The target is a nuclease, an enzyme that cleaves nucleic acids, and the binder is an antibody Fv. The site is a set of strands, rich in nonpolar side chains, bordered by loops and helices.

Target sequence: MLENKFKQGLTKELKERFPGCVVVHLDPNEVQGHPDLLVLYGSTWAALEGKRSANAPYRPNQDYYVRQMNEMSFAAFIYPENKEEVLNAMERSFQARGTARLSGRK

Starting Fv: VH: EVQLQQSGAELVKPGASVKLSCKASGYPFDFGLLHWVKQRPGQGLEWIGLIAHFFSYTYYNEKFKTRATLTVDKSSSTAYMQLSSLTSEDSAVYYCARPEYDARGRLTFVWGTGTTVTVSS VL: QIVLTQSPALMAASPGEKVTITCSVSSSIRTNFLHWYQQKSETSPKPWIYGTSDLTSGVPIRFSGSGSGTSYSLTISSLEAEDAATYYCQQTWSPDATFGGGTKLEIK

The two are predicted to dock like this:
């Protein structure tokens, strides 16, 4: 699956899964390596970096930004193979976290 | 410990603008998100909008969209709300608030100290 | 825009009485996005009940919350003088985090 085709479909799924959310497509040219998507839901935010597959290459600094953002809220790389797992984890993050939580899913 | 210290009371005339500050401490401010909330005397809480700091993204209640501007200064860890074209309806306490996980992992607001704005004719 | 309507706006009750405050939501939301705050005079609101029924730290067990869909409530099983305050419901189902109009609870 092409990465752009996956990302186009992801916005629709996010709105179905998180009714009332706002999905913001971030400009990749402003900050190298920042995530593609900002999702506003449940009084807070989550950030997602879309990839076409589990083995797709990442841009410089993407891992750093995802780790930093996950310290504050939820951030993850998302691709077709892990999509449901990521969306389930994201839903839990918007509702509540368990007792202890390390950096988000990677 | 997360703290949100807000600027002092404002007395302003109708038609003027006011810029309120919210200085944050106790968390990594750059990746923060702040909500702003209005409370008129004897009335409920009214959501104004939010700013997601790292992303420079603002999202407003349509009621306030043309008059409110949310900004941040990352170097001073301070958020601002400017409200223009003030009327007596704008006389209220204004809060900044941050979603934060409590000790049991629940996502609730940590509230600022509030700023009282009085618009007198 | 999700609208929350609280009832009653004002009530008074005696110590030891059971008190129930309601919050009606204009569209159905999931229970873990409905919250309650307590606010005393000249202070910021305090988180009180999270996700309909989960008491935040330090909240006495005489408080409870319930509800689903469009109808939610906060109950005090046996009122104490320190419970005099204004109580607000809040939804965080949508990013706009709207609130109810508040219920002011006074002690007779």
């Amino acid at each position: 699956m092409l990465e752009n085709k996956f990302k186009q479909g992801l916005t629709k799924e996010l709105k179905e899964r998180f009714p009332g959310c706002v999905v913001v497509h971030l400009d990749p040219n402003e900050v190298q390596g920042h995530p593609d998507l900002l999702v506003l839901y449940g009084s807070t935010w989550a950030a997602l970096e879309g990839k076409r597959s589990a083995n797709a290459p990442y841009r410089p600094n993407q891992d750093y930004y995802v780790r930093q953002m996950n310290e504050m809220s939820f951030a993850a790389f998302i691709y077709p193979e892990n999509k449901e797992e990521v969306l389930n984890a994201m839903e839990r993050s918007f509702q509540a976290r368990g007792t202890a939580r390390l950096s988000g899913r990677k | 410990e997360v703290q949100l210290q807000q600027s002092g009371a404002e007395l302003v005339k109708p038609g003027a603008s006011v810029k309120l500050s919210c200085k944050a401490s106790g968390y990594p401010f750059d990746f923060g998100l702040l909500h702003w909330v209005k409370q008129r005397p004897g009335q409920g809480l009214e959501w104004i909008g939010l700013i997601a700091h790292f992303f420079s993204y603002t999202y407003y209640n349509e009621k306030f969209k043309t008059r409110a501007t949310l900004t941040v200064d990352k170097s001073s860890s301070t958020a601002y709300m400017q409200l223009s074209s003030l009327t007596s309806e704008d006389s209220a306490v204004y809060y900044c608030a941050r979603p934060e996980y409590d000790a049991r992992g629940r996502l609730t607001f940590v509230w600022g100290t509030g700023t009282t704005v009085t618009v007198s004719s | 825009q999700i609208v929350l309507t609280q009832s009653p706006a004002l009530m008074a009750a005696s110590p030891g009485e059971k008190v129930t405050i309601t919050c009606s939501v204009s569209s159905s939301i999931r229970t873990n996005f409905l919250h309650w705050y307590q606010q005393k005079s000249e202070t910021s609101p305090k988180p009180w009940i999270y996700g309909t029924s989960d008491l935040t730290s330090g909240v006495p067990i005489r408080f409870s919350g319930s509800g689903s869909g469009t109808s939610y409530s906060l109950t005090i099983s046996s009122l104490e003088a320190e419970d005099a305050a204004t109580y607000y419901c809040q939804q965080t189902w949508s990013p706009d985090a709207t609130f109810g109009g508040g219920t002011k609870l006074e002690i007779k």

Residues are numbered sequentially along each chain, not by an antibody convention. All structures and binding outcomes here are computational predictions, untested by experiment. Each mutant is compared with the template, the best design so far.

The mutant with R to H at light-chain position 30 shows reduced predicted binding. In the template, this CDR-L1 arginine forms a salt bridge with target E91. Histidine is shorter and mostly uncharged, so it probably cannot keep that bridge, and the mutant has no reliably modelled orientation on the target.

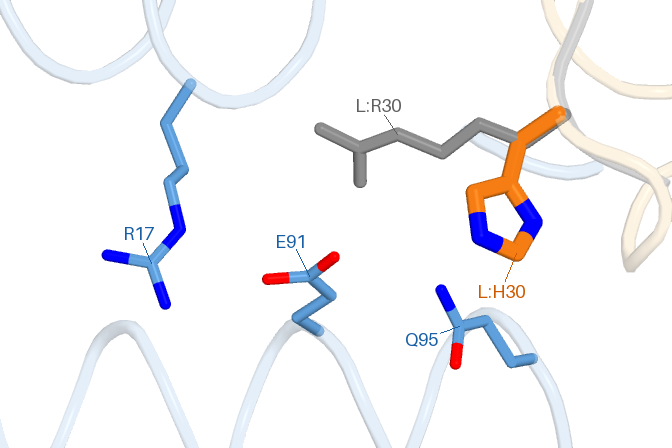
R to H at light-chain position 30 is shown by target R17, E91 and Q95, with the old side chain gray, the new orange and the target blue. Throughout, dashed lines are the polar contacts of just the one model drawn; the discussion ignores those that don't recur across predictions.

The next mutant combines Y to N at heavy-chain position 57, Y to F at light-chain position 50 and P to R at light-chain position 95. There is reason to expect much weaker binding. Heavy-chain Y57 ordinarily covers target V24, L38 and L40, light-chain P95 meets C21, V22 and L40, and light-chain Y50 hydrogen-bonds to the Q95 backbone. Polar side chains plausibly suit those nonpolar strands poorly, but without a dependable model the three effects cannot be separated.

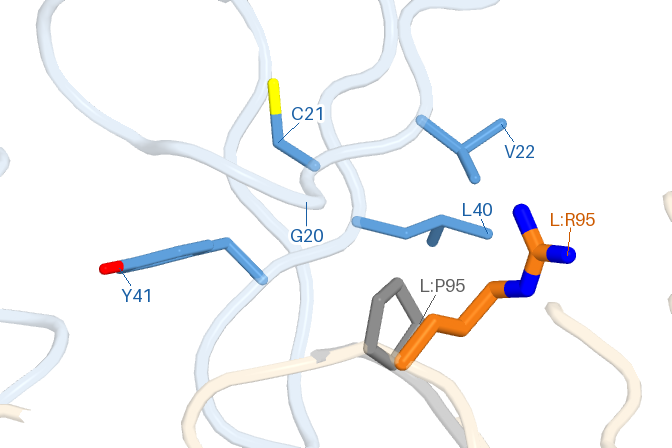
P to R at light-chain position 95 is overlaid on the template pose near target C21, V22 and L40.

Changing Y to D at heavy-chain position 101 neither helps nor hurts predicted binding. The tyrosine hydrogen-bonds to target S93 and rests against R97, whereas aspartate holds no lasting contact. These CDR-H3 interactions appear dispensable, and the template is kept.

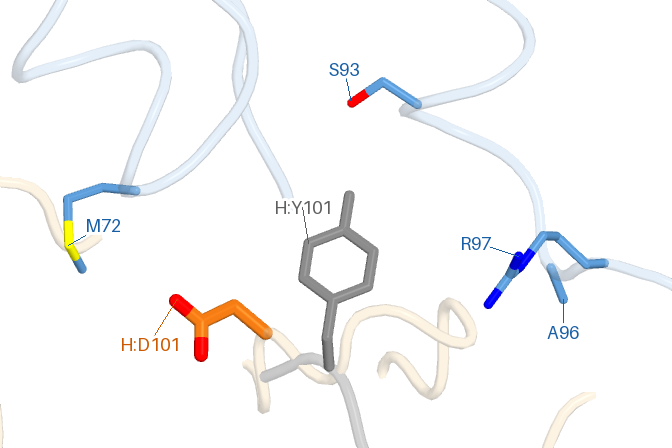
Y to D at heavy-chain position 101 is shown near target S93, A96 and R97.

A mutant with L to G at heavy-chain position 33, Y to F at heavy-chain position 59 and N to Y at light-chain position 32 shows greatly reduced predicted binding. The original residues touch target T44 and W45, V22, and Q95, respectively. The new complex is too uncertain to interpret, although glycine leaves nothing to replace the leucine's packing.

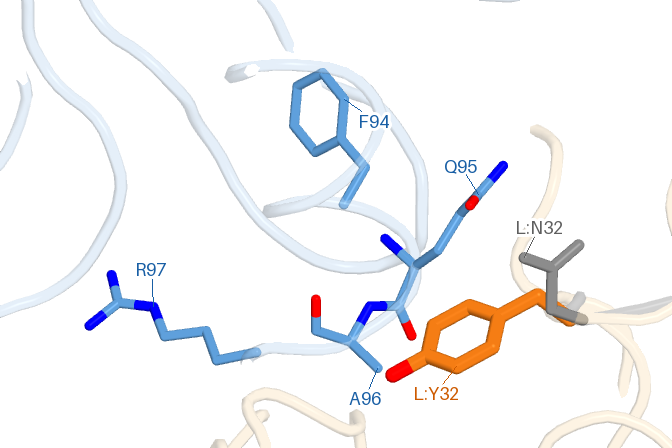
N to Y at light-chain position 32 is overlaid on the template pose near target F94, Q95 and R97.

Changing F to G at heavy-chain position 31 is expected to make binding much stronger. The phenylalanine lies against target Q68, M69 and M72. Without it the Fv shifts, and the backbones of heavy-chain G31 and D30 hydrogen-bond to target T44 and W45, respectively. The ring may have held CDR-H1 away from this strand, so that removing it trades side-chain packing for a closer main-chain fit. This mutant becomes the template.

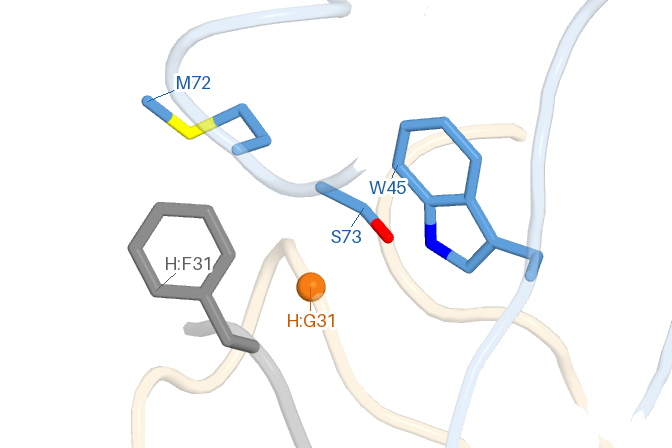
F to G at heavy-chain position 31 is shown in the new pose near target W45, M72 and S73.

Binding is next evaluated for three heavy-chain changes, Y to K at position 101, G to R at 105 and R to F at 106, which together hurt it in the prediction. Heavy-chain Y101 now touches target G98, a contact that lysine loses. Position 105 stays free of the target, while heavy-chain F106 gains packing against target F94. The Fv also moves and the CDR-H1 hydrogen bonds rearrange, so no single cause stands out.

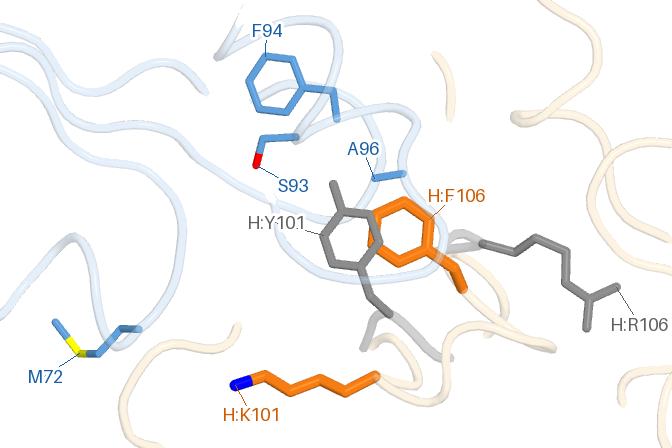
Y to K at heavy-chain position 101 and R to F at 106 are shown near target M72, S93 and F94.

The mutant with only L to G at heavy-chain position 33 shows a large fall in predicted binding. Leucine sits against target S43 and T44 in this template, and without it no convincing complex emerges. Its bulk probably fills space that the backbone cannot. The same loss could account for the earlier triple mutant containing this change.

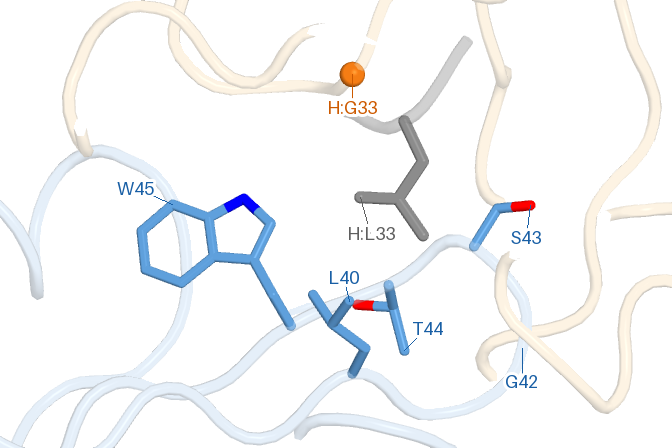
L to G at heavy-chain position 33 is shown near target S43, T44 and W45.

With G to R at heavy-chain position 105, R to F at heavy-chain position 106 and W to Q at light-chain position 93, there is reason to expect stronger binding. Heavy-chain R105 makes no persistent contact, and F106 only grazes target G42. At light-chain position 93, tryptophan lies on target P19 and G20; glutamine instead hydrogen-bonds to the P19 backbone, packs against Y41 and pairs its own backbone with G42. As the Fv shifts, light-chain R30 reaches the target R17 backbone, and heavy-chain G31 takes over the bond to W45 from D30.

Glutamine is the likeliest contributor, since its amide suits exposed loop backbone and the heavy-chain pair also occurs in a poorer mutant. It is not tested alone, however. All three changes enter the template.

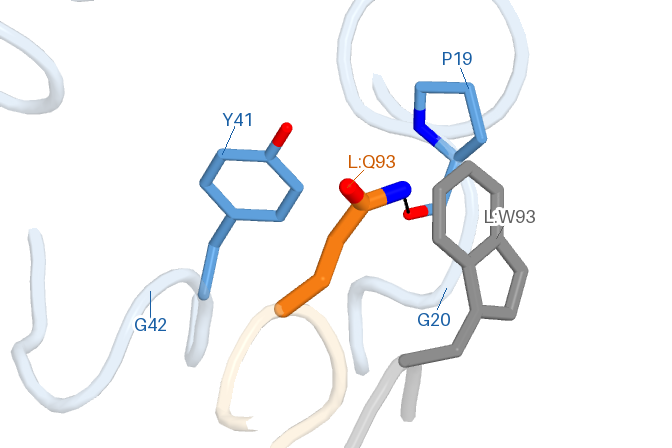
W to Q at light-chain position 93 is shown with target P19, G20, Y41 and G42.

Together, L to K at heavy-chain position 50, F to Q at heavy-chain position 54 and Y to W at light-chain position 50 severely hurt predicted binding. Heavy-chain F54 covers target Q68, M69 and M72, heavy-chain L50 skims L40, and light-chain Y50 no longer has a stable contact. The mutant cannot be placed with confidence. Losing the ring over the methionines and putting a charge near L40 are both plausible causes.

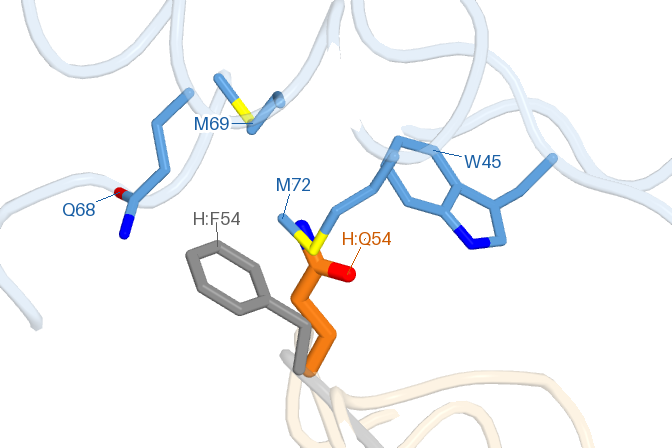
F to Q at heavy-chain position 54 is overlaid on the template pose near target Q68, M69 and M72.

The mutant with A to I at heavy-chain position 103 shows essentially unchanged predicted binding. Alanine makes no regular contact, and isoleucine just brushes target R97. The salt bridge from light-chain R30 to target E91 disappears without evident cost, suggesting that the arginine's value goes beyond that bridge. The template stands.

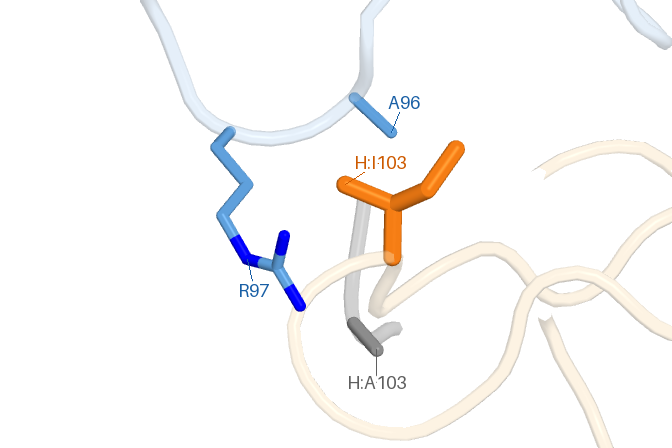
A to I at heavy-chain position 103 is shown beside target A96 and R97.

Changing A to V at heavy-chain position 52 is expected to make binding neither stronger nor weaker. Valine reaches target W45, which alanine does not, but heavy-chain L33 loses its contact with that ring. One nonpolar contact seems simply to replace another, and alanine stays.

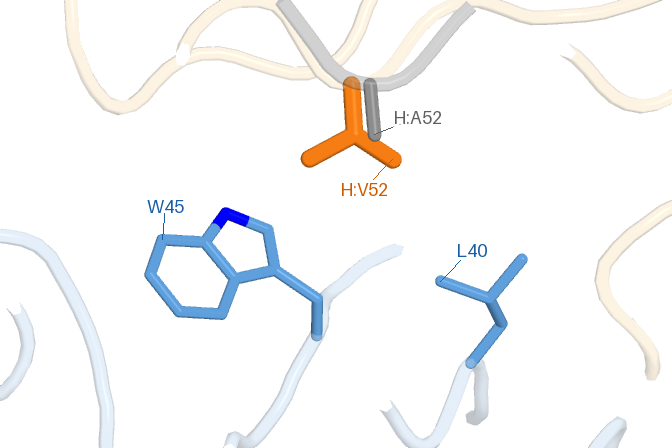
A to V at heavy-chain position 52 is shown near target L40 and W45.

When T to L at heavy-chain position 108 is evaluated, it neither helps nor hurts predicted binding. Neither side chain engages the target. A shift of the Fv brings light-chain D54 into a salt bridge with target R97 but parts heavy-chain Y57 from L38, perhaps an even exchange. Threonine is retained.

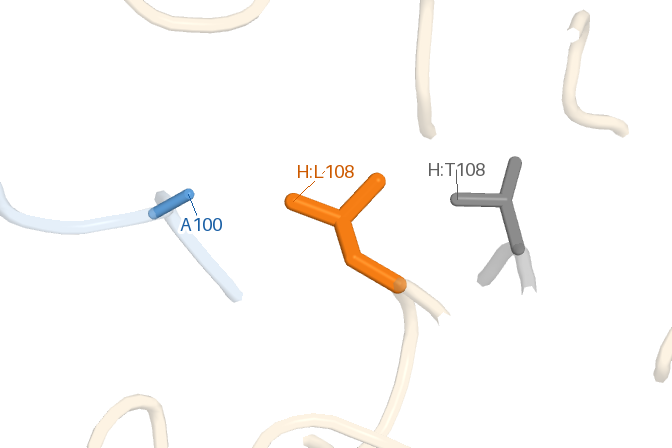
T to L at heavy-chain position 108 is shown with target A100.

The mutant with L to F at heavy-chain position 33, F to P at 54 and Y to D at 57 shows sharply reduced predicted binding and no trustworthy structure. All three original residues pack against the target, at T44 and W45, the M69 helix, and the L38 and L40 strand, respectively. Phenylalanine may crowd its space, proline may distort CDR-H2, and aspartate puts charge against hydrocarbon. Their shares are unknown.

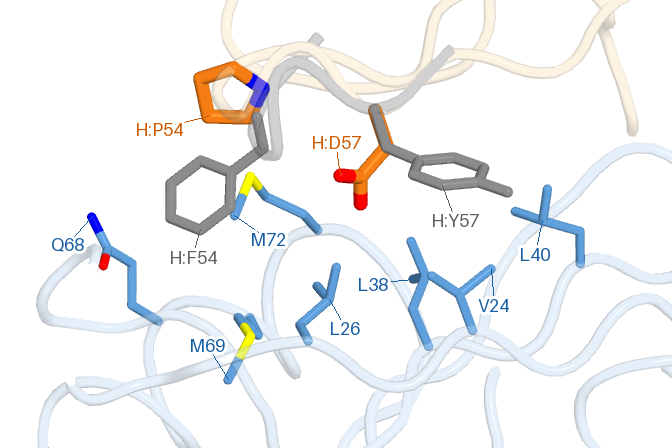
Y to D at heavy-chain position 57 and F to P at 54 are overlaid on the template pose near target V24, L38, L40 and M69.

Combining F to D at heavy-chain position 55, Y to L at heavy-chain position 57 and R to Y at light-chain position 30 is expected to make binding much weaker. Heavy-chain F55 nestles among target L26, P35, L38, W45 and M69, an unlikely home for a carboxylate. Leucine may cover less of V24, L38 and L40 than tyrosine does, and light-chain R30's polar links to target R17, Y41 and E91 are also at stake. The mutant's placement is uncertain, so these remain inferences.

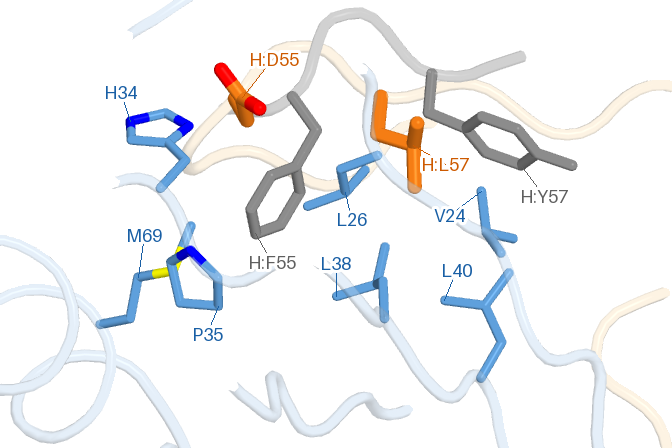
F to D at heavy-chain position 55 and Y to L at 57 are shown near target V24, L26, P35, L38, L40 and M69.

A mutant with D to I at heavy-chain position 30, R to Q at heavy-chain position 104 and S to Q at light-chain position 94 leaves predicted binding about where it was. Before and after, the first position lightly touches target M72, the second has no sustained contact, and the third rests on G20. These positions appear tolerant, and the template is unchanged.

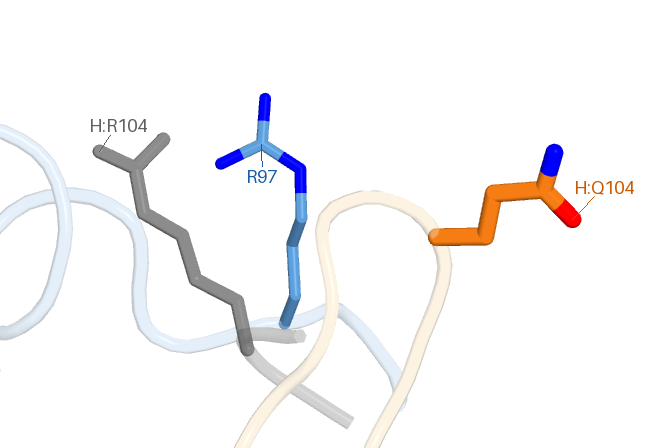
R to Q at heavy-chain position 104 is shown near target R97.

The best design therefore carries heavy-chain G31, R105 and F106 and light-chain Q93. Its interface is confidently modelled, and its predicted binding is far better than that of the starting Fv.

Final Fv: VH: EVQLQQSGAELVKPGASVKLSCKASGYPFDGGLLHWVKQRPGQGLEWIGLIAHFFSYTYYNEKFKTRATLTVDKSSSTAYMQLSSLTSEDSAVYYCARPEYDARRFLTFVWGTGTTVTVSS VL: QIVLTQSPALMAASPGEKVTITCSVSSSIRTNFLHWYQQKSETSPKPWIYGTSDLTSGVPIRFSGSGSGTSYSLTISSLEAEDAATYYCQQTQSPDATFGGGTKLEIK

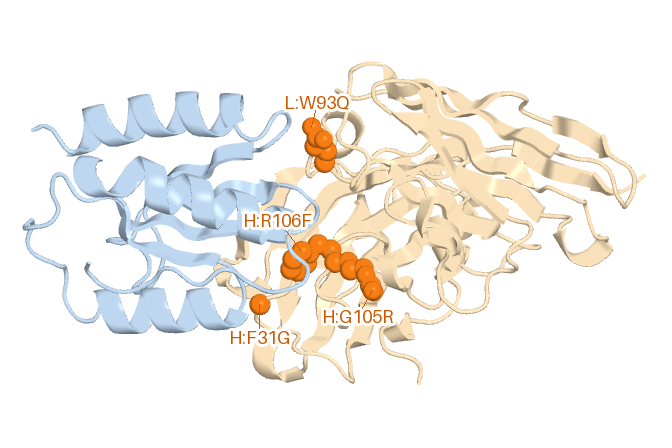
The final complex shows the target in pale blue, the Fv in pale orange and the changed side chains as orange spheres.

For this target, the predictions favor a nonpolar core edged by backbone hydrogen bonds. Heavy-chain F54, F55 and Y57 supply aromatic cover for the target's methionines and strand leucines, supported by heavy-chain Y59 and light-chain P95 at target V22. Heavy-chain position 33 suits leucine against target T44 and W45, while position 31 favors glycine, which lets the backbone approach. On the light chain, the preferred arrangement has R30 near target R17, Y41 and E91, with T92 and Q93 bonding to the target's loop backbone.

The predictions argue against a bulky ring at heavy-chain position 31, glycine at 33, and replacing light-chain R30. They also discourage polar or charged residues in the nonpolar core, although that evidence comes only from combined changes. The single changes tried in CDR-H3 offer no predicted gain.